# Substitutions in a minibinder against a ketoreductase domain protein

The target is a ketoreductase (KR) domain-containing protein from Kickxellomycotina.

Target sequence: MGFSPFPQDKQEWVPRTRQDGKTAIVTGSSKGIGLSTAQTLAALGAHVVLVGIDPDWVFEEAIEKIVNVTGCLPSKLEHMHMDLGSQASIRKFADAWARRSDTSIHILVNNAGIPGMPGLSEDGWEMCWGINYIGTTLLTRSLLRFMTPFNRKDGDDSSVEFNSTTAESFEPARIVFVSSSAHLYTLGLSLDEKYLSTPGSGFFSFRYGQSKLAVLIFARELANRLESAFDSPMRKVRLEKEPIKSGPLAGPIHVYTVHPGSTSSAFWSGFPSFVQKLLSRFCQTTDQGAMTSVYCATEPSISDETGLYYADCQVASFSSYAQDRELSKVLWKSTCEWTACSESIV

Starting binder sequence: SLDDEADKFLDEILDPNSDFMKKNKGKDLFVVLLMILKSFAKEGIKVKRETLERMVDIMLKLYKQQYGDDNIEELSEKLNGVVDKIAR

The predicted pose of the binder on its target:
Amino acid sequence: MGFSPFPQDKQEWVPRTRQDGKTAIVTGSSKGIGLSTAQTLAALGAHVVLVGIDPDWVFEEAIEKIVNVTGCLPSKLEHMHMDLGSQASIRKFADAWARRSDTSIHILVNNAGIPGMPGLSEDGWEMCWGINYIGTTLLTRSLLRFMTPFNRKDGDDSSVEFNSTTAESFEPARIVFVSSSAHLYTLGLSLDEKYLSTPGSGFFSFRYGQSKLAVLIFARELANRLESAFDSPMRKVRLEKEPIKSGPLAGPIHVYTVHPGSTSSAFWSGFPSFVQKLLSRFCQTTDQGAMTSVYCATEPSISDETGLYYADCQVASFSSYAQDRELSKVLWKSTCEWTACSESIV
Amino acid sequence: SLDDEADKFLDEILDPNSDFMKKNKGKDLFVVLLMILKSFAKEGIKVKRETLERMVDIMLKLYKQQYGDDNIEELSEKLNGVVDKIAR
Repeated sequence: MGFSPFPQDKQEWVPRTRQDGKTAIVTGSSKGIGLSTAQTLAALGAHVVLVGIDPDWVFEEAIEKIVNVTGCLPSKLEHMHMDLGSQASIRKFADAWARRSDTSIHILVNNAGIPGMPGLSEDGWEMCWGINYIGTTLLTRSLLRFMTPFNRKDGDDSSVEFNSTTAESFEPARIVFVSSSAHLYTLGLSLDEKYLSTPGSGFFSFRYGQSKLAVLIFARELANRLESAFDSPMRKVRLEKEPIKSGPLAGPIHVYTVHPGSTSSAFWSGFPSFVQKLLSRFCQTTDQGAMTSVYCATEPSISDETGLYYADCQVASFSSYAQDRELSKVLWKSTCEWTACSESIV
Repeated sequence: SLDDEADKFLDEILDPNSDFMKKNKGKDLFVVLLMILKSFAKEGIKVKRETLERMVDIMLKLYKQQYGDDNIEELSEKLNGVVDKIAR
């Protein structure tokens, strides 16, 4: 098969860059888009930790599927329990991670989420807010100290060192947030705690869209703060005293937000045809939906990008609410208070 | 026509015994109507003002039932702002 001398468009993008030696965490990865994301990273040679709330046997089946499809060594796959609806569960997960012999995380894919659920989370939040936003942000903050630049020189030959990007021994760590085009179908955010603690409705709720908008806003603010930390004079002083192995001062950590597309048409099947036609972009297969997450996690040409939003394996536009600097700062401060995290990431 | 299709859809939502409502029990119809409304605006689709006003009235009722009365006046203002962009 000959290559065209011209660039291929987004539907021609395929995962190709090996991830050997990297550790990746994928949340919500027992099924659906998360499973396909984990499978593709494993096929590229990454060590993949599947994380979620399902029973062990569900994750064991998921791992068997990955091994059967990819032929990867079973030792490249493991699973760990974590409930994003419980701040205690997230802290327990982070503590367990800290006790590993190798705590490095090179790729974090925040894929887990719910479209809607009645009731309140263990910590008293509306379920979409509690799981999709509070839990995801606390997990990310709790794991940030383990985010590690990757040294590709292990096993490299001299031709890799010729290119300044590949000759440099370190690749940025990557954090991928899965948002949704549902973030466009909001009327902004309410940060009123009474509202955020009032139970929502069921499947595909208005709260879902608001939670996914908040994820995008948080991801963009985190990207800005990570760049500031990496560029700071404090980092230079710290490095003169001792090496920094992981976290915001060790190397660049880049943040990507993804719209993976809808994976189910069953929600819309009972609606009038004009509605289905108008909203048809919410219908995509699981494998097609995972491709943009893998693109953000692995594609070399975007390695220097951070704080952007992606759909269909390319940069995409997003809501003007996510461009509001005052909202971003207020959300960051409130989130730190709600999760008992420092406003400083260092 | 699109106006007629939208009005028929709103009739089905208002009838708790319609086949549509029976089939779609448990779905957040406020969100669905919001998605439709904003998609009209995004695609430059013009709709009869009376149909849009009817849609907003239904949306406000659904919001009250699901989320309570807080912020209803603010919500109404935001929704009518979107209507003004779409109404023929």

Every structure and binding outcome here is computed, and none has been measured.

## Y67W

Against the target, the Y67W form is predicted to perform worse than its parent, the starting design. In the binder's fourth helix, Tyr67 rests against target Phe206 and Arg207, whereas tryptophan only grazes Arg207. The hydrogen bond from binder Asp28 to target Ser201 also disappears. The larger ring probably fits this site poorly, and Tyr67 stays.

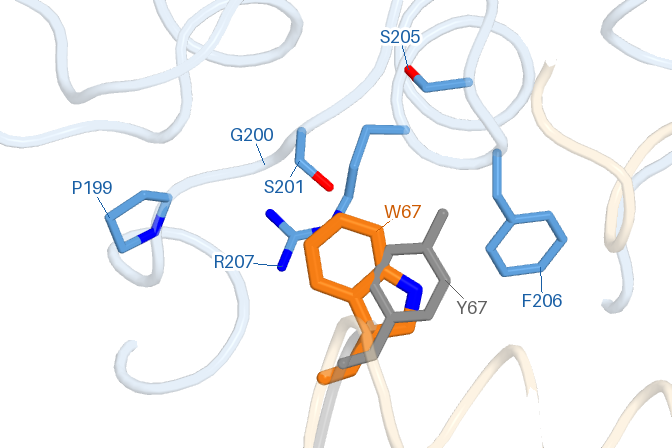
Y67W near target Ser201, Phe206 and Arg207, with the old side chain in gray, the new one in orange and target residues in blue. The close-ups each come from a single predicted structure, whose polar contacts are dashed; the text follows the consensus of the predictions, so the two can differ.

## L29Q/N71G

If L29Q/N71G is introduced, predicted binding is compromised. Binder Leu29, in the third helix, lies against target Phe271, which the polar glutamine hardly reaches. Binder loop position 71 has no steady target contact before or after. The lost hydrophobic contact may be responsible, but glycine could also loosen the loop. Neither substitution is kept.

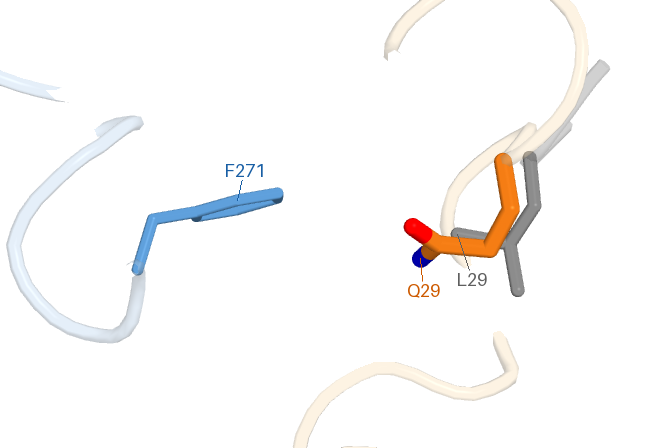
L29Q beside target Phe271.

## E5N

The predicted affinity of E5N shows a decline from the parent. Position 5, in the binder's first helix, touches target Phe274 as either glutamate or asparagine, and binder Tyr67 even gains a hydrogen bond to the backbone of target Phe206. The contacts do not explain the decline. Glu5 stays.

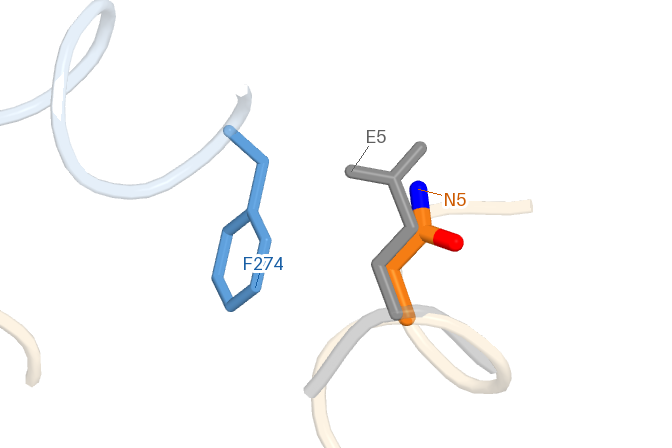
E5N beside target Phe274.

## E5S

The E5S variant is predicted to bind the target about as well as the parent. Serine maintains the contact with target Phe274, which suggests that neither the charge nor the length of glutamate is essential here. With no gain, the parent remains unchanged.

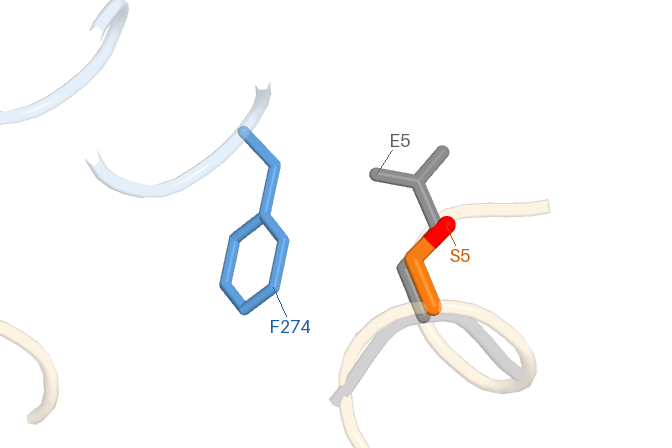
E5S beside target Phe274.

## E5K/Y67F

With E5K/Y67F, the binder is predicted to bind far more weakly than the parent. The first substitution reverses a charge next to target Phe274, and the second removes a hydroxyl from the ring that meets target Phe206 and Arg207. The variant cannot be placed reliably on the target, so there are no new contacts to interpret or to apportion the loss. Both substitutions are dropped.

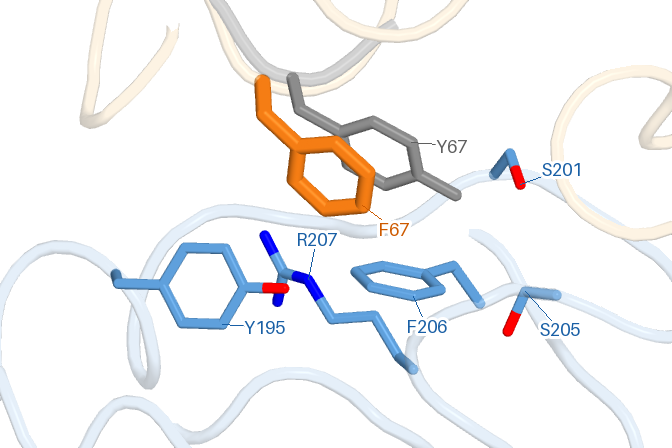
Y67F, with the variant laid onto the parent's pose, near target Tyr195, Phe206 and Arg207.

## D28H/K78I

What D28H/K78I does is sharply reduce predicted binding. In the parent, loop residue Asp28 hydrogen-bonds to target Ser201 and the backbone of target Phe206. Lys78, in the binder's fifth helix, lies along target Leu187 and hydrogen-bonds to its backbone. Histidine changes the shape and charge at the first site, and an isoleucine side chain cannot form a hydrogen bond at the second. Either change could remove an anchor, but the modelled complex is too uncertain to tell. The parent is retained.

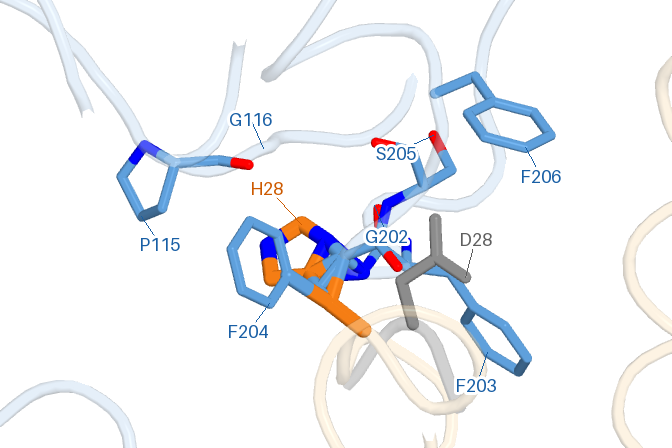
D28H near target Phe203, Phe204, Ser205 and Phe206.

## L75I

Against the target, the L75I form is predicted to perform better than the parent. Both side chains reach from the binder's fifth helix to target Leu187, and the only contact that changes is a lost one, between binder Phe20 and target Gly270. Isoleucine branches closer to the backbone and may fit more snugly, though the contacts offer no clear explanation. This variant becomes the parent.

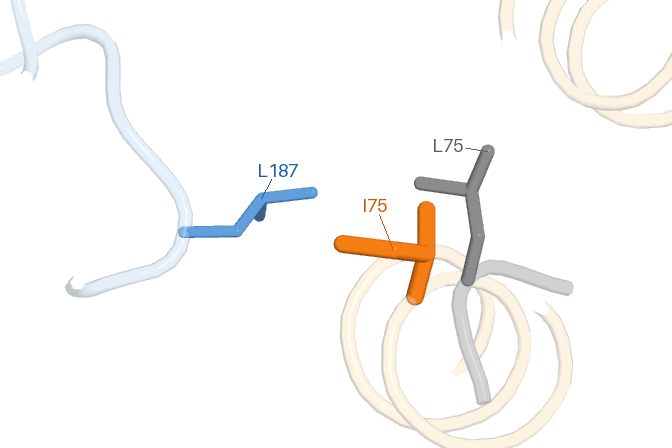
L75I beside target Leu187.

## V31D

If V31D is made in this parent, binding is expected to be severely compromised. Val31, in the binder's third helix, sits against target Ser205 and Phe206. Aspartate keeps these contacts and adds a hydrogen bond to the Phe206 backbone. In this setting, the cost of stripping water from a carboxylate may exceed what the new bond repays. The parent keeps Val31.

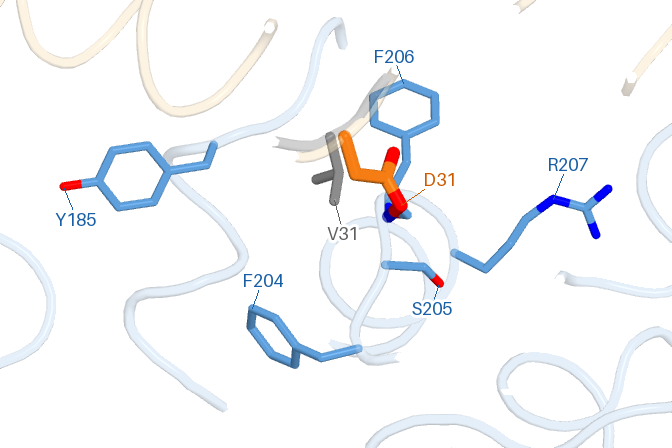
V31D near target Phe204, Ser205 and Phe206.

## E50S

The predicted affinity of E50S shows essentially no departure from the parent. Position 50, in the binder's fourth helix, has no lasting target contact with either side chain, which fits the neutral result. Elsewhere, target Arg281 gains a contact with binder Glu43 and no longer lies close to binder Lys42, without evident benefit. E50S is not carried forward.

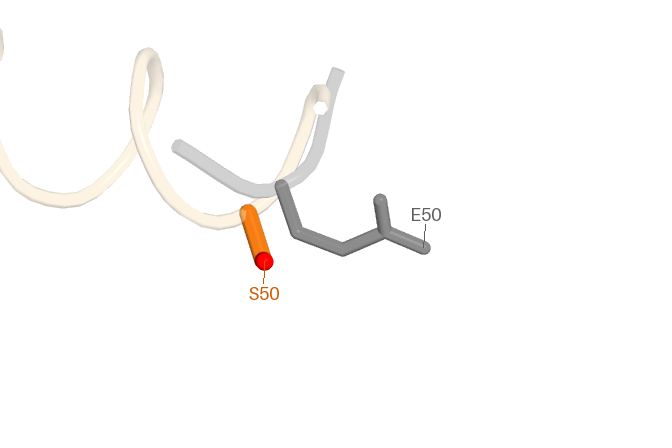
E50S, with no target residue close enough to be drawn.

## K42L/D70I

The K42L/D70I variant is predicted to bind the target better than the parent. Lys42, in the binder's third helix, sits near the like charge of target Arg281, while leucine instead meets target Tyr185. Binder loop residue Asp70 forms a salt bridge with target Lys194 but also lies near the negative target Asp192. Isoleucine replaces that arrangement with packing against target Lys194 and Tyr195. Other contacts shift too: binder Val31 and Met35 reach target Phe204, while binder Tyr63 and Tyr67 leave target Phe206.

Each substitution trades a likely repulsion for nonpolar contact, so either or both could account for the gain. A salt bridge is best judged together with the charges around it. Both substitutions join L75I in the new parent.

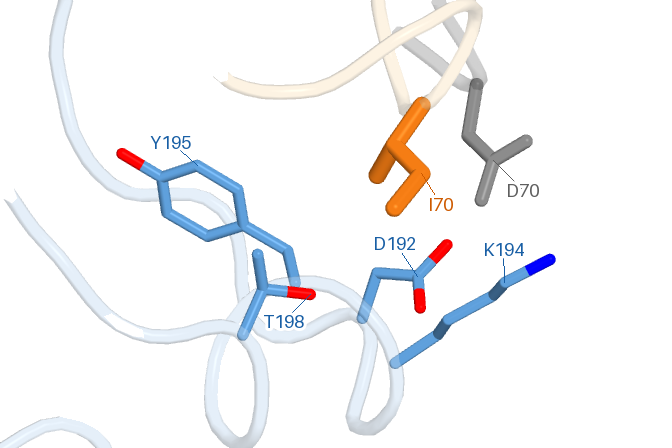
D70I near target Asp192, Lys194, Tyr195 and Thr198.

## F9Y/L79V

With F9Y/L79V, the binder is computed to bind more weakly than the parent. In the binder's first helix, Tyr9 keeps the contacts of phenylalanine with target Phe271, Pro272, Phe274 and Val275, but brings a hydroxyl to this nonpolar patch. In the fifth helix, shortening Leu79 to valine nearly removes its contact with target Leu187. Either effect could be costly, and neither substitution is kept.

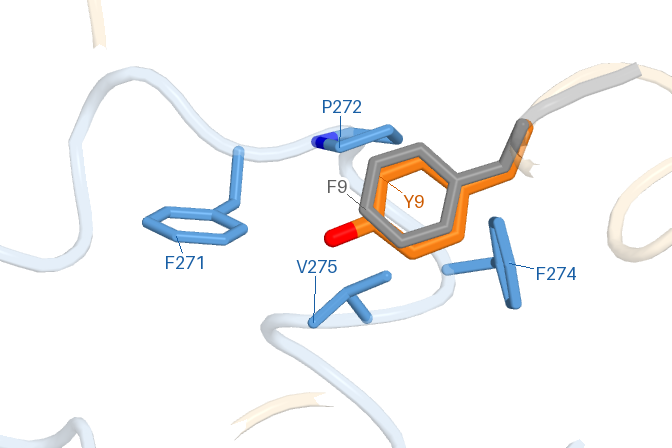
F9Y among target Phe271, Pro272, Phe274 and Val275.

## V31G/A87M

What V31G/A87M does is leave predicted binding about as it is. Binder Val31 contacts target Phe204, Ser205 and Phe206, whereas glycine only brushes Phe206. Position 87, near the binder's C terminus, makes no steady target contact as alanine or methionine. The valine's packing therefore seems dispensable, unless methionine compensates indirectly. The parent stays the same.

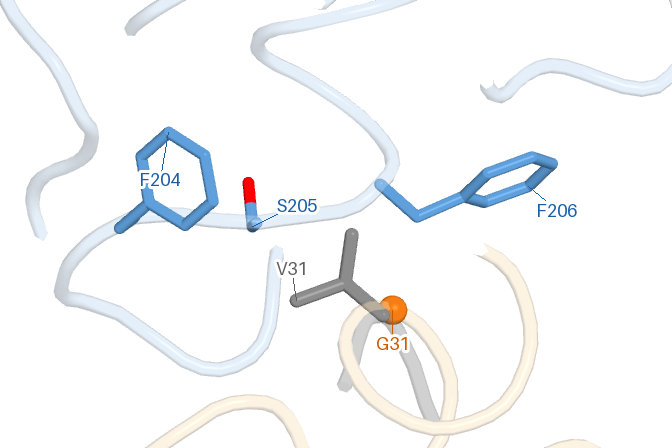
V31G near target Phe204, Ser205 and Phe206.

## L29M/V31D

Against the target, the L29M/V31D form is predicted to perform better than the parent. Binder position 29 has no steady target contact in either design. Asp31 hydrogen-bonds to the backbone of target Phe206, keeps packing against that residue, and exchanges the valine's contacts with target Phe204 and Ser205 for one with Phe203. Binder Lys27 and Asp28 also gain contact with target Phe203, suggesting that this target loop sits differently against the binder.

V31D alone is strongly unfavorable in the earlier parent, despite forming the same backbone bond. The difference may come from Met29, from the K42L/D70I background, or from both, and no variant separates them. The effect of a substitution can thus depend on the rest of the sequence. The pair is carried forward.

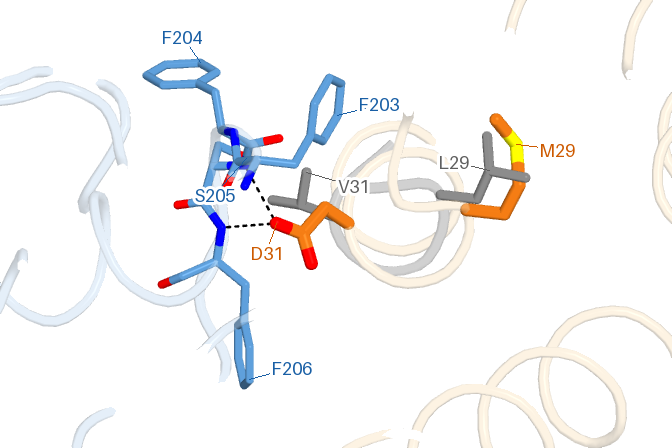
V31D and L29M with target Phe203, Phe204, Ser205 and Phe206.

## K23N/I70D

If K23N/I70D is introduced, modelled binding is compromised. Position 23, in the binder's second helix, has no stable target contact either way. Restoring aspartate at binder position 70 gives up the packing against target Lys194 and Tyr195 and leaves only a glancing contact with Lys194, without the earlier salt bridge. This supports a preference for isoleucine, although K23N may contribute. The parent is retained.

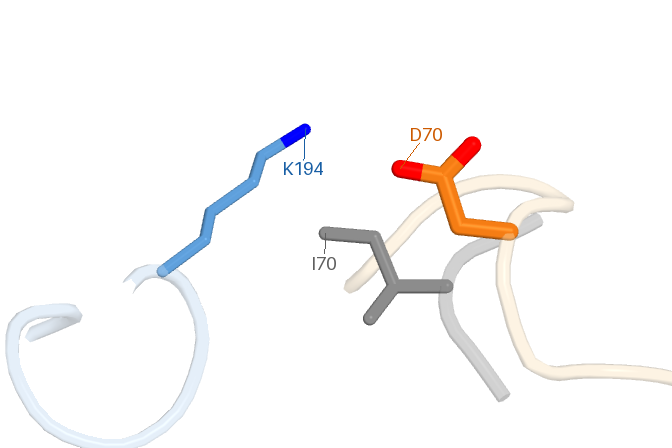
I70D beside target Lys194, with the parent laid onto the variant's pose.

## F30D/L34M

The predicted affinity of F30D/L34M shows a steep decline from the parent. In the binder's third helix, Phe30 lies against target Phe206, and Leu34 spans target Leu187 and Phe206. Asp30 makes no steady contact, and Met34 retains only Phe206. Binder Lys27 also loses its hydrogen bond to the backbone of target Phe267 and its contact with target Phe271. Thinning the hydrophobic cluster probably disturbs the neighboring interface as well, though each substitution's share is unknown. Both are dropped.

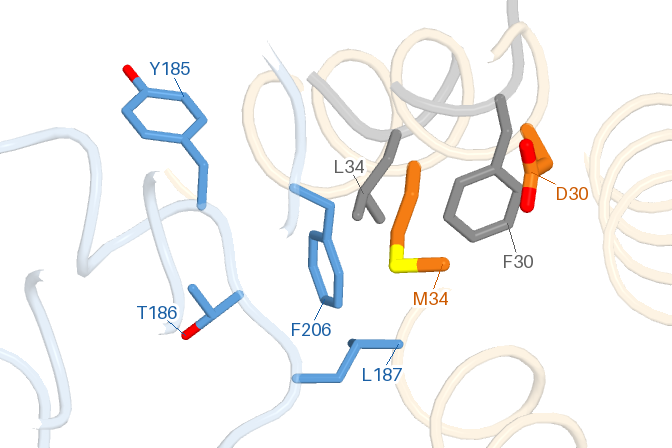
F30D and L34M with target Tyr185, Thr186, Leu187 and Phe206.

## D28E/L79Q

The D28E/L79Q variant is predicted to bind the target worse than the parent. Glutamate preserves the charge of binder Asp28 and still touches target Ser201, but loses the hydrogen bond to it and the contact with target Phe203. Binder Gln79 scarcely reaches target Leu187, against which leucine packs. The extra length at position 28, the polarity at position 79, or both may be responsible. Neither substitution is kept.

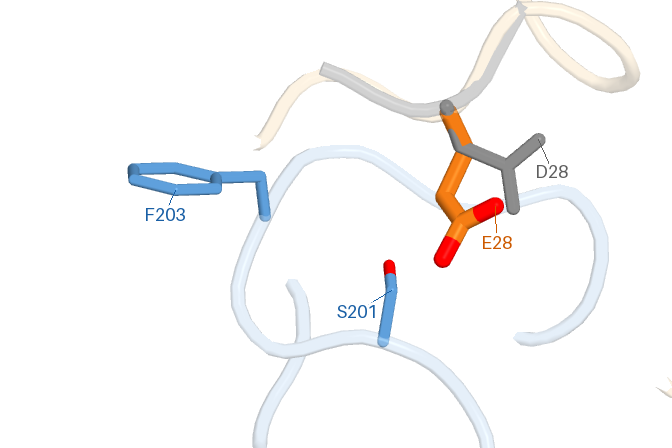
D28E beside target Ser201 and Phe203.

## The resulting design

The best design carries L29M/V31D/K42L/D70I/L75I. It is predicted to bind far better than the starting design, and its interface is modelled with confidence.

Final binder sequence: SLDDEADKFLDEILDPNSDFMKKNKGKDMFDVLLMILKSFALEGIKVKRETLERMVDIMLKLYKQQYGDINIEEISEKLNGVVDKIAR

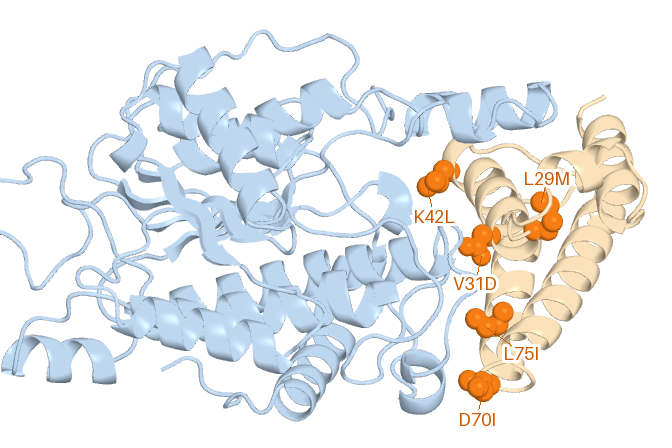
The final complex, with the target in pale blue, the binder in pale orange and side chains that differ from the start as orange spheres.

## What this target wants from a binder

The predictions favor broad hydrophobic coverage, centered on the binder's third helix. Binder Phe30 and Leu34 cover target Phe206, while binder Val32 and Met35 meet target Trp268 and nearby aromatic rings. On one flank, binder Phe9 rests on the target patch from Phe271 to Val275. On the other, binder Ile75 and Leu79 supply aliphatic contacts to target Leu187. L75I is the only predicted gain traced to a single substitution. As a pair, nonpolar Leu42 and Ile70 are favored over binder residues that face like charges.

Polar side chains appear to need precise placement. Binder Asp28 hydrogen-bonds to target Ser201, and binder Tyr67 to target Arg207. Binder Lys27, Lys38 and Lys78 bond to the target backbone at Phe267, Thr186 and Leu187, respectively. Binder Asp31 is favored only alongside Met29 in the background containing Leu42 and Ile70, so these residues are best kept together.

The predictions disfavor tryptophan at binder position 67 and asparagine at position 5. Paired substitutions also argue, less directly, against replacing binder Asp28 or Lys78, putting a charge at position 30, or making position 79 smaller or polar.